# Nanobody variants against tRNA (adenine(22)-N(1))-methyltransferase

The target is tRNA (adenine(22)-N(1))-methyltransferase.

Target sequence: MKLSERLQKIASLVTSNSTIADIGTDHGYIPIYLLRNNIINFAIAADINKGPLENAKKEVKANALQDKVDLRLGSGLKVIKKGEVEEVIIAGMGGVLISDIIRDSIEVAKSLNKMILQPMQSSSNLRKYLIDNGFSILDEVLVKEEFRIYEIIVAKYTGNQEFIEDEIYYEIGKKLIENKDPLLLELIDKRINEYKRVLHKIEGLSGDEIENKKVECMNKINKFEEMKKYAS

Starting nanobody, numbered sequentially along the chain: QLQLVETGGGLVKPGGSLRLSCVVSGFTDYSYMSAWVRQAPGKELEWVSDIFEDVNFIYYADSVKGRFTISTDNAKNTLYLQMSSLKPEDTAVYYCAREVYSPVTDETYWGQGTQVTVSS

Predicted starting complex, target first:
Amino acid sequence: MKLSERLQKIASLVTSNSTIADIGTDHGYIPIYLLRNNIINFAIAADINKGPLENAKKEVKANALQDKVDLRLGSGLKVIKKGEVEEVIIAGMGGVLISDIIRDSIEVAKSLNKMILQPMQSSSNLRKYLIDNGFSILDEVLVKEEFRIYEIIVAKYTGNQEFIEDEIYYEIGKKLIENKDPLLLELIDKRINEYKRVLHKIEGLSGDEIENKKVECMNKINKFEEMKKYAS
Amino acid sequence: QLQLVETGGGLVKPGGSLRLSCVVSGFTDYSYMSAWVRQAPGKELEWVSDIFEDVNFIYYADSVKGRFTISTDNAKNTLYLQMSSLKPEDTAVYYCAREVYSPVTDETYWGQGTQVTVSS
């Protein structure tokens, strides 16, 4: 079995011999990979939809792993009992949805040794939610598939709220900077270009709110240009 | 390729409400900005609202500010426009649009439009 670059990177962050749940599983690829390589001995694979779960069931059977995977139909972490698993994977979803899943099962989320989170978008909203609610970001890594950079965030409840001195660190995670992630400069350029496109959309408009947004965008661009200097 | 399909249009009395939906099918790995754009009879296109979630950007035209709300449901790949306190001047064909930013070029994908008619 071969995982995509994104799924392989997610799998690499799982602690050896941990018990895990893969939330929103698609075909069960990550649990199956981890079990086949003896990285773990048991996994829960969950999805809110029957279709993806039937695909996972077929793949589990094809790999003779029926005794090692528990397939659960249900919403987010609601199918997981507090303390039942050590780590969870929540990947391939928007950052706001990931935050909602955590919020809706906060006692389960607080019990985990690690959450491996891969938002498809709105990663700044996810970082802010985590930090505001006593979760610490333990690690971050970027992975590229073709032309898209995916962000992976590793988090754990610690009860401590990190002070974030500038909101730009919700948009570009501090762990990426500390790690000197090889894709970091490209991600920063993507953010700069997104703010430049907002400026273009509003350049012919006027009003106090518009002028405030122009100033905000220009300040963000300047800060990200400076970040490129110390992130290199 | 992306395809966008609007629903939720119809006839409504002044002061009423409607919710437009735009279901996006297909997939893109690129960032994008989503929009609602309308064209009243005999008028040019008017950009009603934009949303660019990655940079927390939401814009409303002055003509609809306070009455319309743009939102998304990424689990359903759906863009919404909640319209309230509708006026006859809101009568138009409403299009959803998605401007996709690729490394080579930017492309805008359009839906077919849905008719909103506000009249007594």

All structures, and all judgements of whether a substitution strengthens, weakens or maintains binding, are computed rather than measured.

Round 1. Val55 to Trp, in the binder's CDR2, gives a loss of predicted affinity. Valine rests against Tyr195 on a target helix, whereas the tryptophan variant cannot be placed reliably on the target. The indole may be too bulky for this site. The starting design remains the template, the best design so far.

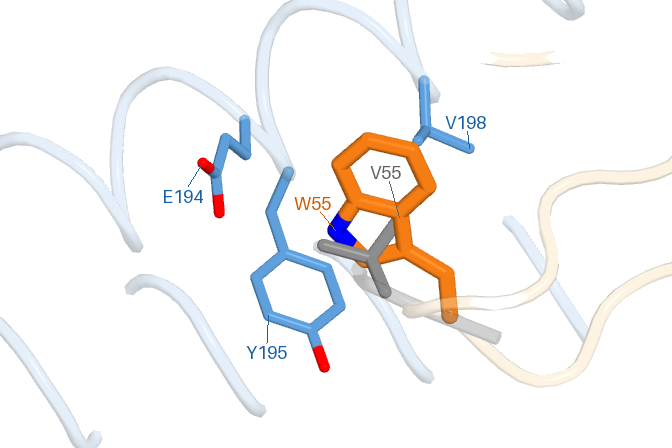
Val55 to Trp near target Glu194, Tyr195 and Val198, with the old side chain gray, the new one orange and target residues blue. Throughout, dashed lines are the polar contacts of just the one model drawn; the description keeps to bonds found in a majority of the models.

Round 2. Asn56 to Gly, in CDR2, leaves the binder's predicted potency about the same. Asparagine only grazes target Ser124, Asn125 and Lys213, while glycine forms a backbone hydrogen bond to Lys213. The side chain appears to contribute little, and the template keeps Asn56.

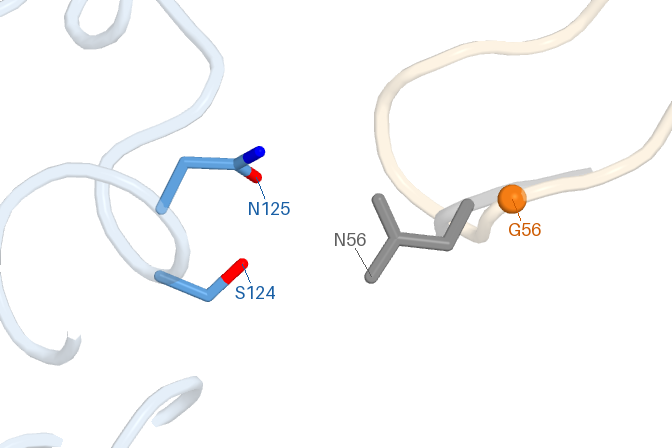
Asn56 to Gly, with target Ser124 and Asn125.

Round 3. With Glu53 to Asn, in CDR2, the modelled interaction loses strength against the template. Glutamate makes only marginal contact with target loop residues Gln121 and Ser122, yet the variant has no dependable binding mode. These contacts do not explain the loss, and Glu53 stays.

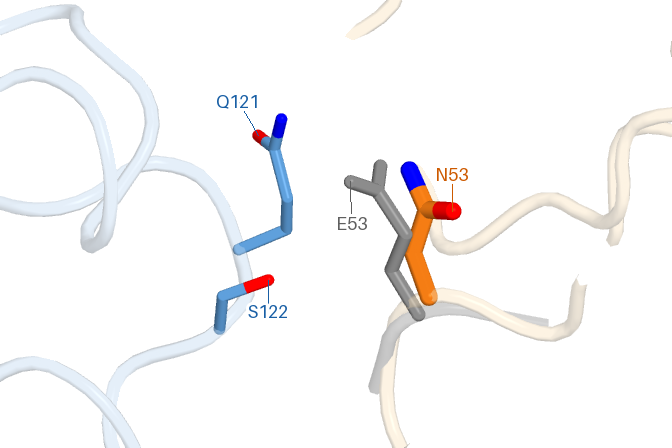
Glu53 to Asn, with target Gln121 and Ser122.

Round 4. The Tyr101 to Trp variant, altered in CDR3, is predicted to bind more avidly than the template. Tyrosine lies against target Arg197, while tryptophan covers both Arg197 and Glu194, about a helical turn apart. The broader ring probably buries more of these long side chains. Elsewhere, binder Asp50 replaces Met33 against target Lys201, binder Ser31 loses its hydrogen bond to target Glu194, and binder Tyr59 leaves target Ile210. This variant becomes the template.

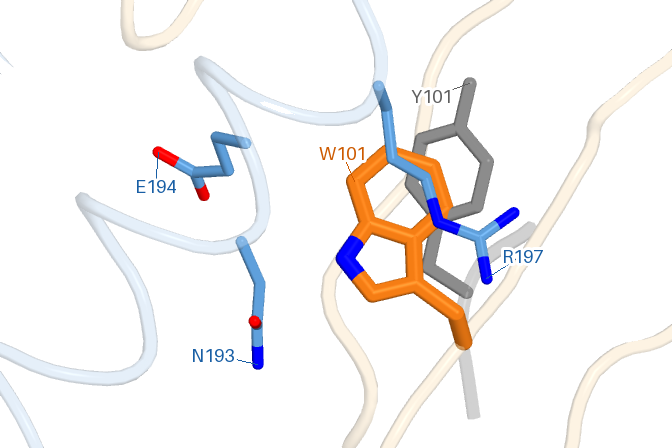
Tyr101 to Trp, with target Asn193, Glu194 and Arg197.

Round 5. Following Tyr30 to Thr, in CDR1, the nanobody is expected to bind about as strongly as before. Tyrosine contacts Phe147 in a target loop, whereas threonine finds no lasting partner, and binder Tyr59 regains target Ile210. The aromatic ring therefore seems dispensable. The template is unchanged.

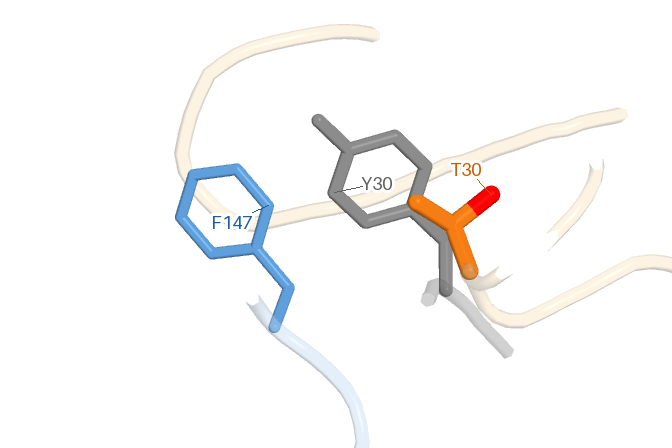
Tyr30 to Thr, with target Phe147.

Round 6. Tyr30 to Gly, at the same CDR1 position, gives a large gain in predicted affinity. Glycine gives up tyrosine's packing against target Phe147 and merely brushes that residue and Arg148. However, binder Phe27 now meets target Glu146, and binder Ser31 both packs against and hydrogen-bonds to target Glu194. Since threonine also removes the ring but brings no gain, glycine's minimal size or backbone freedom may be what lets CDR1 settle closer. The template now carries Gly30 and Trp101.

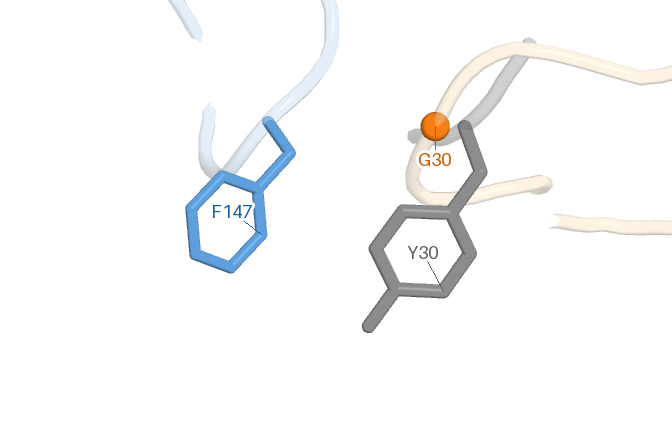
Tyr30 to Gly, with target Phe147.

Round 7. Asp29 to Ser, in CDR1, is predicted to render the binder less potent. In the template, aspartate sits against target Glu146 and Phe147 and hydrogen-bonds to the Phe147 backbone, despite sharing the negative charge of Glu146. Serine scarcely reaches either residue, and binder Phe27 loses contact with target Arg148. The aspartate's contacts apparently outweigh the repulsion, and it is retained.

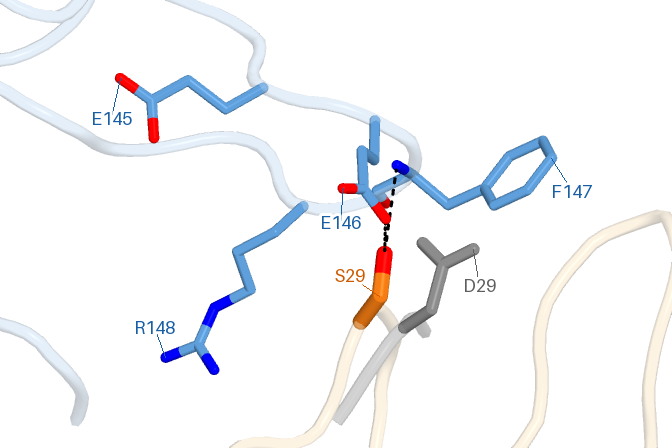
Asp29 to Ser, with target Glu145, Glu146, Phe147 and Arg148.

Round 8. With Asp54 to Asn, in CDR2, the computed interaction is weaker than the template's. Both residues hydrogen-bond to the backbone of target Ser122, but only aspartate packs against target Gln121. That lost contact may matter, and a neutral amide is generally a weaker hydrogen-bond acceptor than a carboxylate. Asp54 stays.

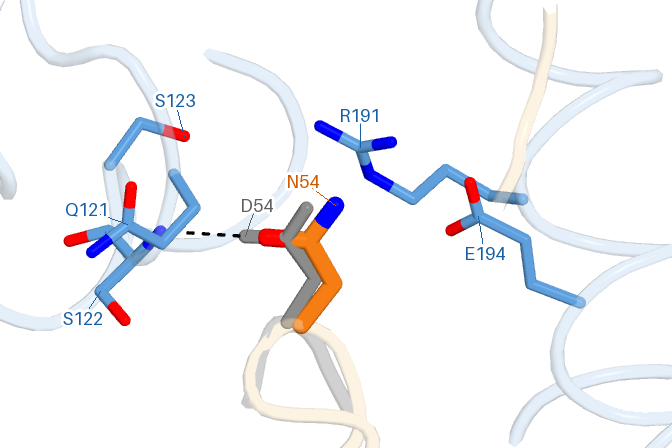
Asp54 to Asn, with target Gln121, Ser122, Ser123, Arg191 and Glu194.

Round 9. The Glu53 to Asp variant, in CDR2, is expected to bind less avidly than the template. Aspartate preserves the contact that glutamate now makes with target Gln121 and adds a backbone hydrogen bond to target Ser122. Binder Phe52 and Asn56 gain contacts with target Arg197 and Asn125, respectively, but binder Ser31 and Met33 disengage from target Glu194 and Lys201. The shorter acid may shift the binder at the expense of those helix contacts. Glu53 is retained.

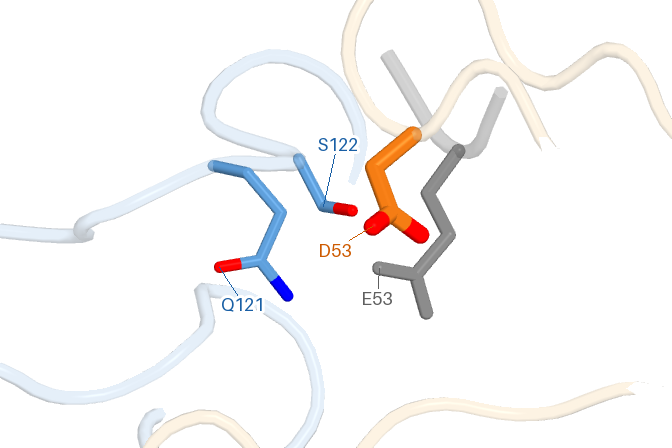
Glu53 to Asp, with target Gln121 and Ser122.

Round 10. Following Tyr59 to Met, in CDR2, the nanobody is predicted to bind more weakly. Tyrosine leans on target Leu205, whereas methionine lies against target Ile202. Binder Phe52, Val55 and Asn56 pick up contacts, but binder Ser31 loses target Glu194, and the salt bridge from binder Asp50 to target Lys201 breaks. The rigid ring may hold an orientation that flexible methionine cannot. The template keeps Tyr59.

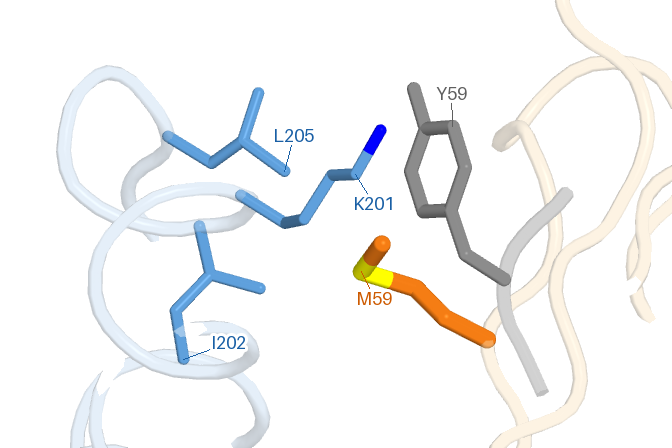
Tyr59 to Met, with target Lys201, Ile202 and Leu205.

Round 11. Val55 to Tyr, in CDR2, gives a large loss of predicted affinity. Tyrosine still touches target Tyr195 and adds packing and a hydrogen bond with target Glu194, but valine's backbone hydrogen bond to target Lys213 disappears. Binder Phe27, Phe52 and Asp54 also lose contact with target Glu146, Glu194 and Gln121, respectively. Together with the tryptophan result, this suggests that a large ring here disturbs the wider interface. Val55 stays.

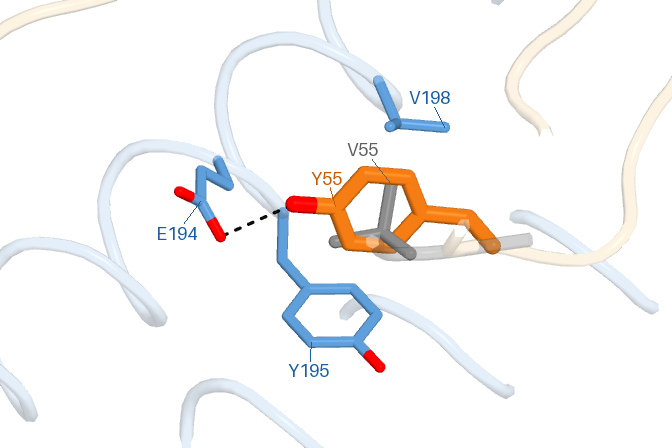
Val55 to Tyr, with target Glu194, Tyr195 and Val198.

Round 12. Glu53 to Lys, in CDR2, is predicted to render the binder far less potent. Glutamate rests against target Gln121, while no trustworthy complex emerges with lysine. Since asparagine and aspartate also fare worse, both negative charge and length probably matter here. The template is unchanged.

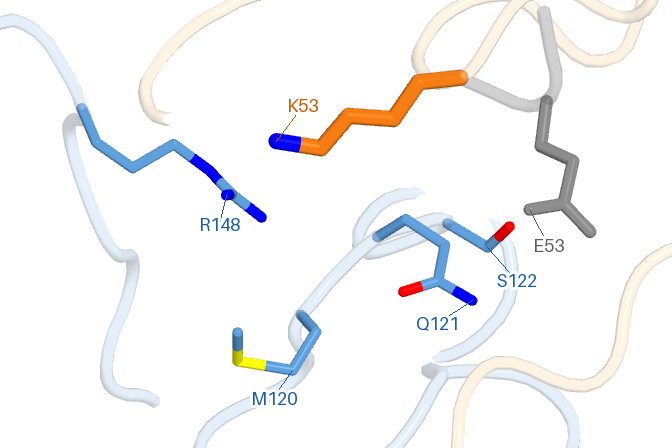
Glu53 to Lys, superimposed on the template's pose, with target Met120, Gln121, Ser122 and Arg148.

Round 13. With Ser102 to Asn, in CDR3, the modelled interaction gains strength over the template. Both residues lie against target Phe147, so the contacts do not explain the gain, although the larger amide might cover the ring more fully. This variant becomes the template.

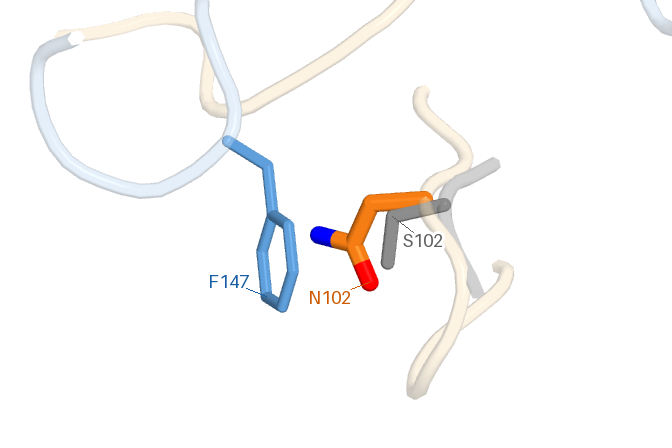
Ser102 to Asn, with target Phe147.

Round 14. The Asp29 to Ile variant, in CDR1, is expected to bind far less avidly than the template. Aspartate's packing against target Glu146 and Phe147 and its hydrogen bond to the Phe147 backbone give way to glancing contact with target Glu146 and Arg148. Binder Phe27 and Trp101 also lose target Arg148 and Glu194, respectively. Serine is shorter and isoleucine's side chain cannot hydrogen-bond, so this site seems to need a polar group with aspartate's reach. Asp29 stays.

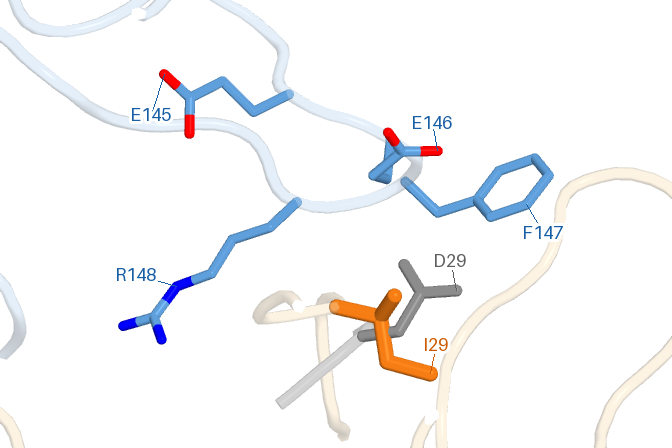
Asp29 to Ile, with target Glu145, Glu146, Phe147 and Arg148.

The best design combines Tyr30 to Gly, Tyr101 to Trp and Ser102 to Asn. Its interface is modelled with confidence, and it is predicted to bind far better than the starting nanobody.

Final sequence: QLQLVETGGGLVKPGGSLRLSCVVSGFTDGSYMSAWVRQAPGKELEWVSDIFEDVNFIYYADSVKGRFTISTDNAKNTLYLQMSSLKPEDTAVYYCAREVWNPVTDETYWGQGTQVTVSS

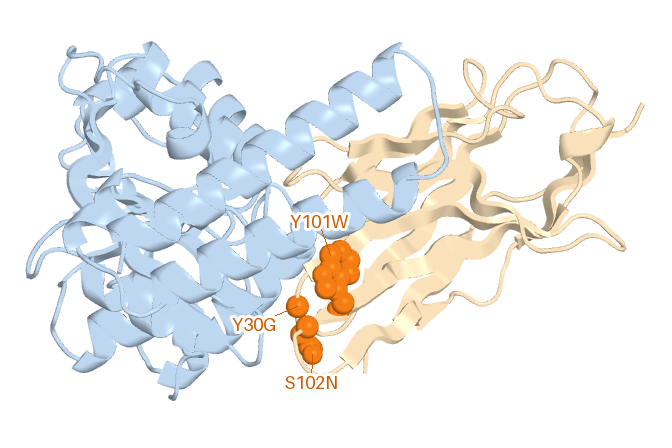
The final complex, with the target pale blue, the binder pale orange and side chains that differ from the start as orange spheres.

The predictions favor a binder that grips one target helix and two nearby loops. Along the helix, binder Phe52, Val55, Phe57 and Trp101 supply hydrophobic surface against target Glu194, Tyr195, Arg197, Val198 and Ile202, and binder Tyr59 extends this to target Leu205. The binder's acidic Asp50, Glu99 and Asp106 form salt bridges with the target's basic pair, Arg197 and Lys201. At the target's Gln121 and Ser122 loop, the preferred binder residues are a long acid at 53 and aspartate at 54. At its Phe147 loop, they are aspartate at 29, glycine at 30 and asparagine at 102, with further packing from binder Phe27, Pro103 and Val104.

The predictions disfavor large aromatics at binder position 55, methionine at 59, removal of the acid at 29 or 54, and a shorter, neutral or positive side chain at 53. They also caution against judging a substitution locally, since removing a like charge or adding a hydrogen bond can accompany losses elsewhere in the interface.